The starting design was a 114-residue nanobody set against cAMP-specific phosphodiesterase 4 from Marinilabiliaceae, in a pose that brought all three CDR loops onto a patch of helices and loops.

Target sequence, possibly a single domain: MAQILLCEDDKLIARIIGKILDNQKHQIKIVSNGTEAIEELKKDHYDLVITDMIMPGFSGLDVVRFIRRQLRSRCPILLMSGLSDKEFIRKAKKVGTTDFISKPVNIDILKRKVAHLISYSEEIEI

Starting nanobody: QVQLVESGGGLVQAGGSLRLSCAASGSDDEFLVSGWYRQAPGKQRELVAAIFLSGSILYADSVKGRFTLSRDNAKNTVYLQMNSLKPEDTAVYYCNVDTGREYWGQGTQVTVSS

Predicted structure:
Amino acid sequence: MAQILLCEDDKLIARIIGKILDNQKHQIKIVSNGTEAIEELKKDHYDLVITDMIMPGFSGLDVVRFIRRQLRSRCPILLMSGLSDKEFIRKAKKVGTTDFISKPVNIDILKRKVAHLISYSEEIEI
Amino acid sequence: QVQLVESGGGLVQAGGSLRLSCAASGSDDEFLVSGWYRQAPGKQRELVAAIFLSGSILYADSVKGRFTLSRDNAKNTVYLQMNSLKPEDTAVYYCNVDTGREYWGQGTQVTVSS
């Protein structure tokens, strides 16, 4: 139904999230670092980007800013982070993040946020 | 309000080098992205190099290995060292800074003769 890019360097976490979203009939591309994420974003369109904050090379926030300024895209972005203090959230919003999910990831929260963000993305495209 | 002062452009023979500078003033805002774009006659403006908040740098494939972007945070200045220049590098080079708002320099001409 939706094309989703998942940026997560922990292979176990990536597999769990990928399987959940695949069971919801989404098309999932998984990358393990920010450099791969940027290369994928240059060549394909995505309805949602889910990215970890901490990744080798380009950080999750760098990937967010690349999408907003280099691609000039309004694609919804879900940031996964173990950080949830107000200063971090304010910075992530300034950079262009659409929504956040705390690590460790709660499956039910993930499903709800993904469903909302994909509905948002379809509205933008239509 | 951010002001950008560009320098370092000019005429050079193929294989030569140039160093571009872009000094930003007038804002204490954190730079989310800064770097250089270029536009050759009849072509669209394209990214050359950008340094991101984390310090990671994105290069256009056509300049990788020949160009080096660097940043002096104390001076709010970005530098583009351009080595092994080719005639196809001929363009107007524009400094670009993003603090949440996007700022552009006036552009500096780089001409590489064969």

Numbering runs sequentially along each chain, without an antibody scheme. All structures and changes in binding here were computed, not measured.

In CDR2, Phe52 and Leu58 lay against target Phe58 and Phe66, while Ser54 hydrogen-bonded to target Asp62. In CDR3, Asp98 formed salt bridges with target Arg65 and Arg69, and Glu102 with target Arg72. CDR1 rested Leu32 and Val33 on target Arg65 and paired Glu30 with target Lys91. Framework Tyr37 hydrogen-bonded to target Gln70.

## Round 1: S56T and L58K

With S56T and L58K, the binder's predicted engagement was severely impaired relative to the start. Ser56 had hydrogen-bonded to the backbone of target Gly57, and Leu58 had covered two target phenylalanines. The variant had no reliable pose. A charged lysine probably suits that aromatic patch poorly, though threonine may share the blame.

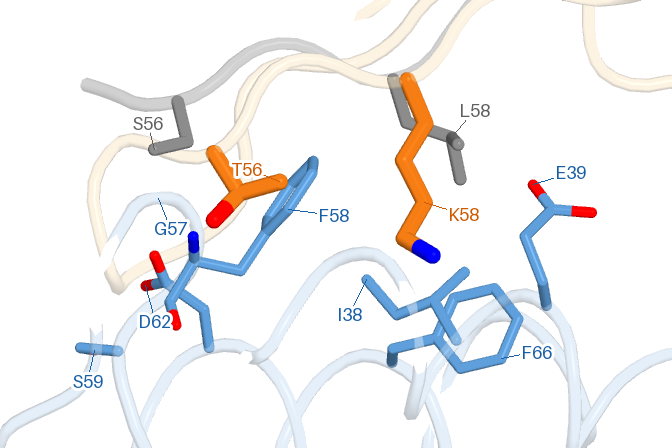
L58K and S56T overlaid on the earlier pose near target Gly57, Phe58 and Phe66, with old side chains gray, new ones orange and target residues blue. Throughout, dashed lines are the polar contacts of just the one model drawn; some don't hold up in repeat predictions, and the text doesn't count them.

## Round 2: S56A and I57V

The S56A and I57V mutations boosted predicted affinity, making this variant the current lead. Ala56 gave up serine's hydrogen bond but stayed against target Phe58, which binder position 57 only grazed before and after. Binder Phe52 gained contact with target Arg65. Smaller side chains may have let CDR2 settle better, but neither mutation was tested alone.

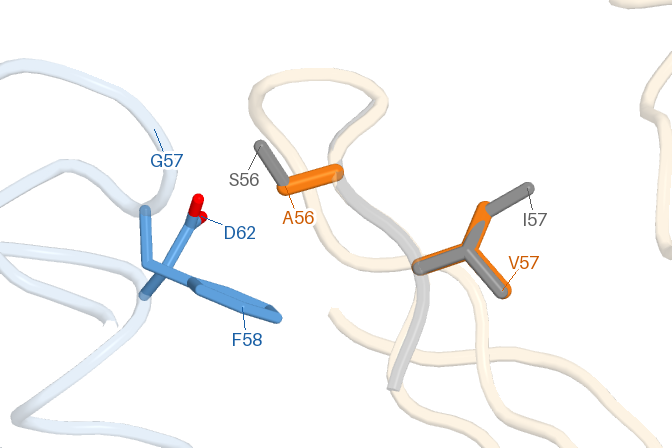
S56A and I57V beside target Gly57, Phe58 and Asp62.

## Round 3: L53N and A56T

Carrying L53N and A56T, the modelled complex appeared far less stable than the current lead. Leu53 had leaned on target Lys91 and bonded through its backbone to target Asp62; the new contacts could not be established. Both variants with Thr56 had now fared badly, hinting that a branched side chain fits poorly there, although each carried another mutation.

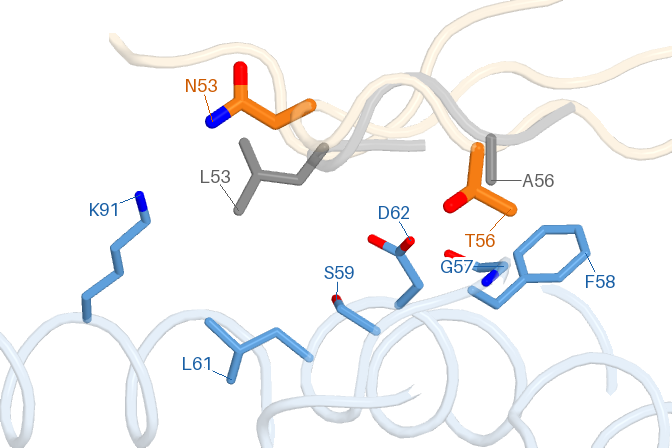
A56T and L53N superimposed on the earlier pose, near target Phe58, Asp62 and Lys91.

## Round 4: T99D

Given T99D, the variant was expected to bind far more weakly than the current lead. Thr99 had made a backbone hydrogen bond to target Lys94, and no dependable pose emerged with aspartate. Since aspartate has the same backbone, that contact does not explain the loss.

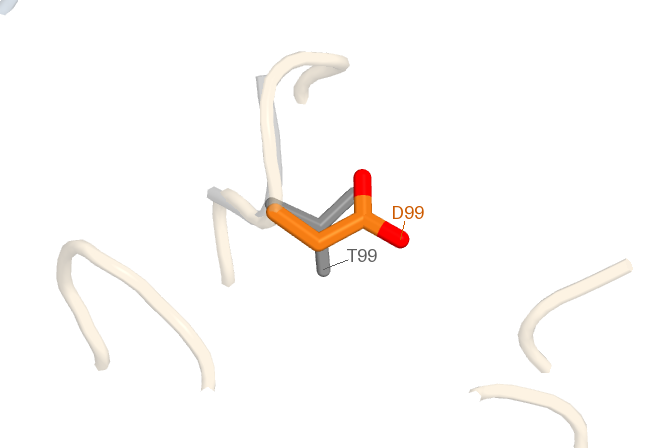
T99D placed on the earlier pose, with no target residue close enough to draw.

## Round 5: S54E and E102T

Once the binder took on S54E and E102T, its computed engagement fell sharply. Ser54 had hydrogen-bonded to target Asp62, and the lead's Glu102 had bridged target Arg69 and Arg72. The variant's placement was uncertain, but it plausibly put like charges together at the first site and removed an attraction at the second.

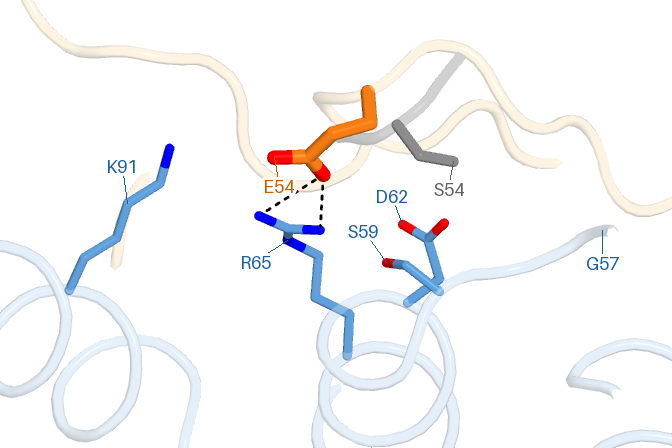
S54E near target Ser59, Asp62 and Arg65.

## Round 6: E30W and T99Y

The E30W and T99Y mutations badly compromised predicted affinity. Glu30's salt bridge to target Lys91 and Thr99's backbone bond to target Lys94 disappeared, and neither aromatic replacement found a lasting contact. Binder Leu53 also came off target Lys91. The added bulk apparently offered nothing in exchange.

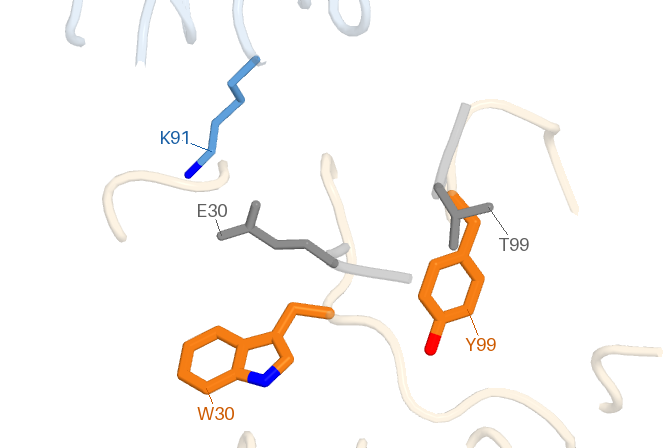
E30W and T99Y with target Lys91.

## Round 7: L53D and T99H

With L53D and T99H, the computed complex looked much less stable than the current lead. No trustworthy pose showed what became of the contacts with target Asp62, Lys91 and Lys94. Binder Asp53 may have been repelled by target Asp62, but replacing Thr99 had already proved costly by itself.

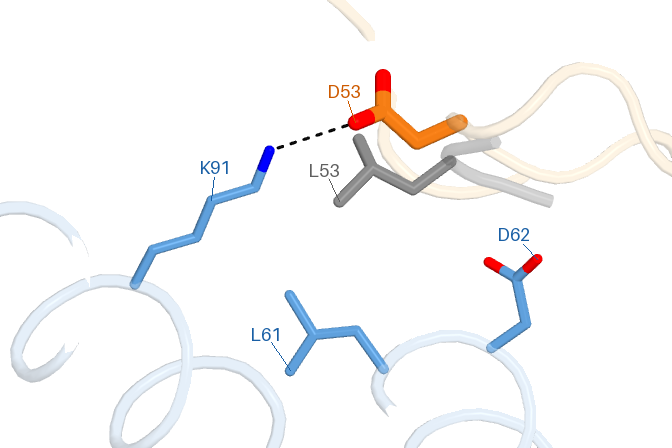
L53D beside target Leu61, Asp62 and Lys91.

## Round 8: L32F

The L32F variant was expected to surpass the current lead in binding, and it took over. Leu32 had touched target Arg65 and Val95; phenylalanine kept both and reached target Lys94 too. Its broad ring probably covered more of their hydrocarbon surface. The gain came despite lost contacts between binder Phe52, Leu53 and Thr99 and target Arg65, Lys91 and Lys94, respectively.

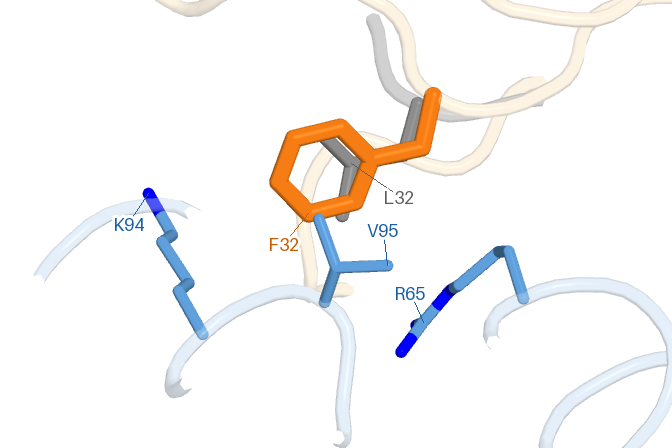
L32F among target Arg65, Lys94 and Val95.

## Round 9: N96L and D98E

Adding N96L and D98E greatly weakened predicted engagement. Asn96 had hydrogen-bonded to target Arg69, which leucine merely brushed. Glu98 kept the salt bridge to target Arg65 but lost aspartate's hold on Arg69. Binder Phe52 regained target Arg65, yet releasing Arg69 seemed to matter more.

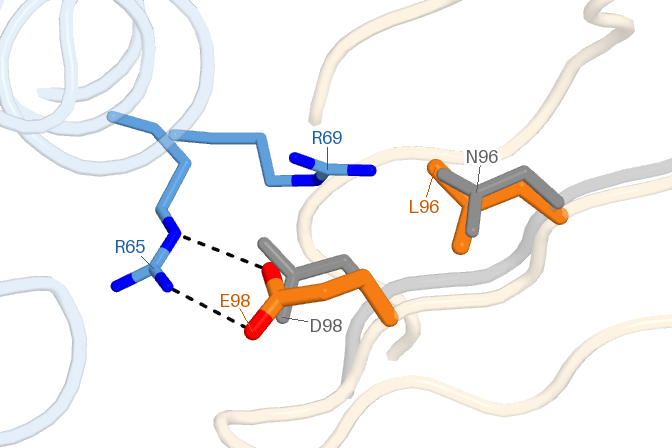
D98E and N96L with target Arg65 and Arg69.

## Round 10: S54H and D98Y

Together, S54H and D98Y cut modelled affinity steeply. The variant could not be placed with confidence. Both mutations put rings where short polar side chains had been, probably disrupting Ser54's bonding to target Asp62 and Asp98's pairing with target Arg65 and Arg69.

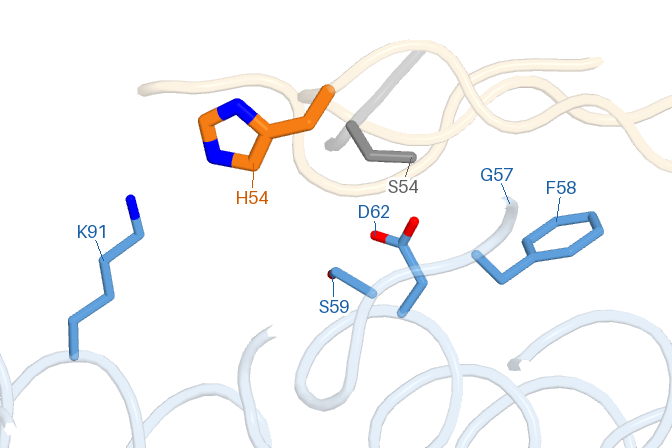
S54H overlaid on the earlier pose near target Gly57, Ser59 and Asp62.

## Round 11: D29E and A56L

Carrying D29E and A56L, the predicted complex appeared far less stable than the current lead. Binder position 29 lost its faint touch on target Lys94, while Leu56 kept target Phe58 and added Gly57. The contacts give no clear explanation, though crowding at position 56 would fit the threonine results.

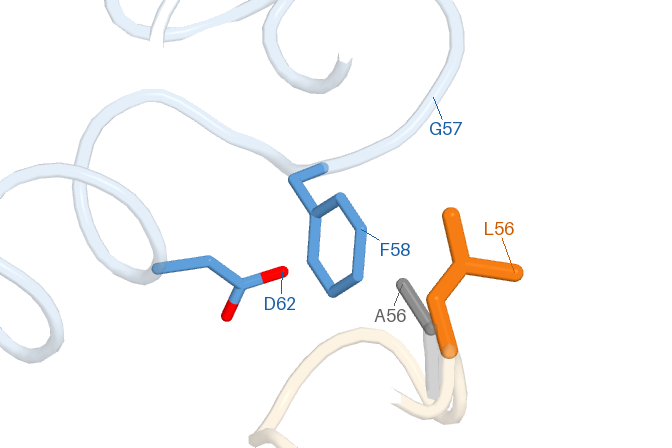
A56L beside target Gly57, Phe58 and Asp62.

## Round 12: D29W and S54N

Given D29W and S54N, binding was expected to fall well short of the current lead, and the pose was unresolved. Asp29 had only skimmed target Lys94, whereas Ser54 had held target Asp62 through both backbone and side chain. Even polar asparagine may be too large there, although every Ser54 substitution came with a second mutation.

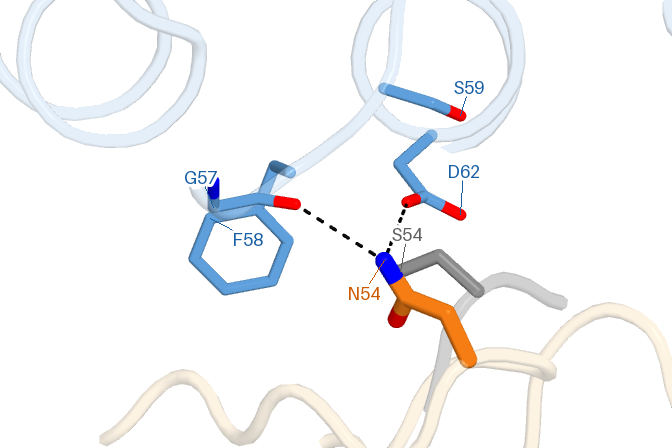
S54N near target Gly57, Phe58, Ser59 and Asp62.

## Round 13: F52D and N96Y

With F52D and N96Y, modelled engagement was heavily impaired, and no convincing pose remained. Phe52 had nestled against target Phe58, Asp62 and Phe66, so aspartate probably sacrificed aromatic packing while bringing two acids together. Tyr96 may also have broken asparagine's bond to target Arg69.

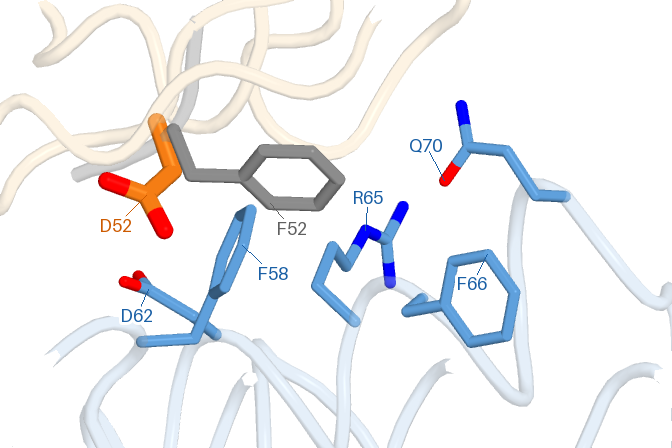
F52D superimposed on the earlier pose, among target Phe58, Asp62, Arg65 and Phe66.

## Round 14: V33T and F52Y

The V33T and F52Y mutations raised predicted affinity and were carried forward. Tyr52 kept phenylalanine's contacts and added target Arg65, which Thr33 touched more lightly than valine had. Binder Thr99 recovered its backbone bond to target Lys94. Keeping a ring at position 52 probably preserved the packing, but either mutation could account for the gain.

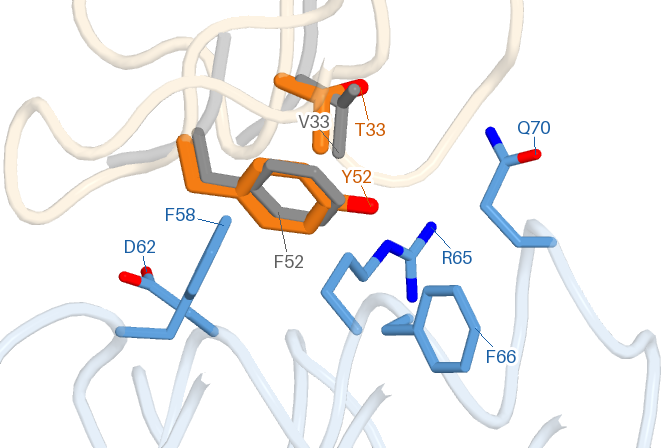
F52Y and V33T with target Phe58, Asp62, Arg65 and Phe66.

## Round 15: D98E

With D98E alone, the modelled complex looked much less stable than the current lead and lacked a reliable pose. Glutamate keeps the charge but adds a methylene, suggesting that bridging target Arg65 and Arg69 depends on aspartate's shorter reach, consistent with round 9.

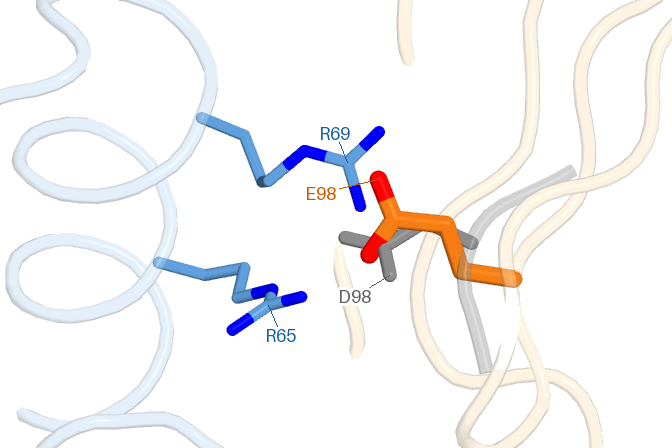
D98E placed on the earlier pose beside target Arg65 and Arg69.

## Round 16: G100E

Given G100E, the variant was expected to bind about as well as the current lead, which stayed in place. Gly100 had lightly touched target Arg65, Arg69 and Lys94. Glu100 made a backbone hydrogen bond to that Arg69 and lay against Lys94, but binder Thr99 lost its bond to the same lysine, perhaps cancelling the benefit.

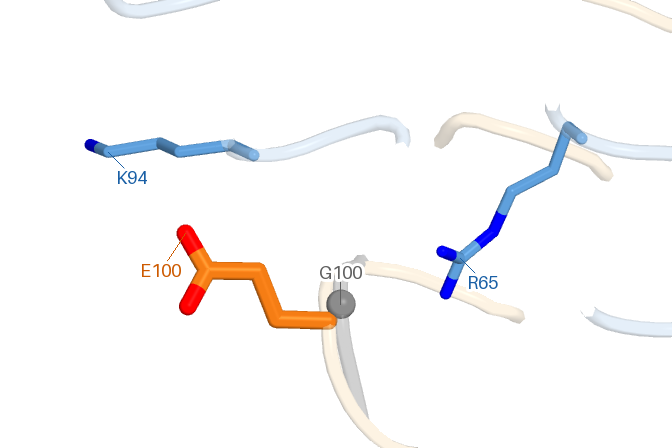
G100E near target Arg65 and Lys94.

## The final design

The best design came from round 14 and carried L32F, V33T, F52Y, S56A and I57V. It had a confidently modelled interface and was predicted to bind far better than the start.

Final sequence: QVQLVESGGGLVQAGGSLRLSCAASGSDDEFFTSGWYRQAPGKQRELVAAIYLSGAVLYADSVKGRFTLSRDNAKNTVYLQMNSLKPEDTAVYYCNVDTGREYWGQGTQVTVSS

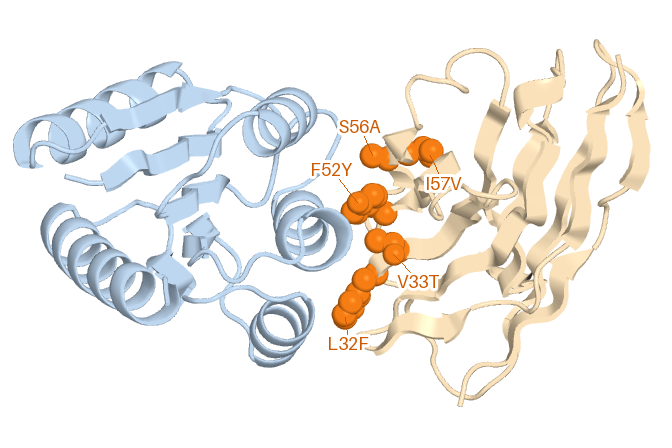
The whole final complex, with the target pale blue, the binder pale orange and side chains that differ from the start as orange spheres.

Against this target, the predictions favor aromatic residues at binder positions 32 and 52, both touching target Arg65, with leucine at 58 helping to cover target Phe58 and Phe66. They favor small residues nearby: serine at 54 to bond with target Asp62, and alanine at 56. Acids belong where they have a partner, with Asp98 bridging target Arg65 and Arg69, Glu102 meeting target Arg69 and Arg72, and Glu30 facing target Lys91.

The clearest changes to avoid are lengthening binder Asp98 to glutamate and turning Thr99 into aspartate. Paired mutations also argue, less directly, against bulk at binder positions 54 and 56, acids at 52 to 54 near target Asp62, and lysine at 58.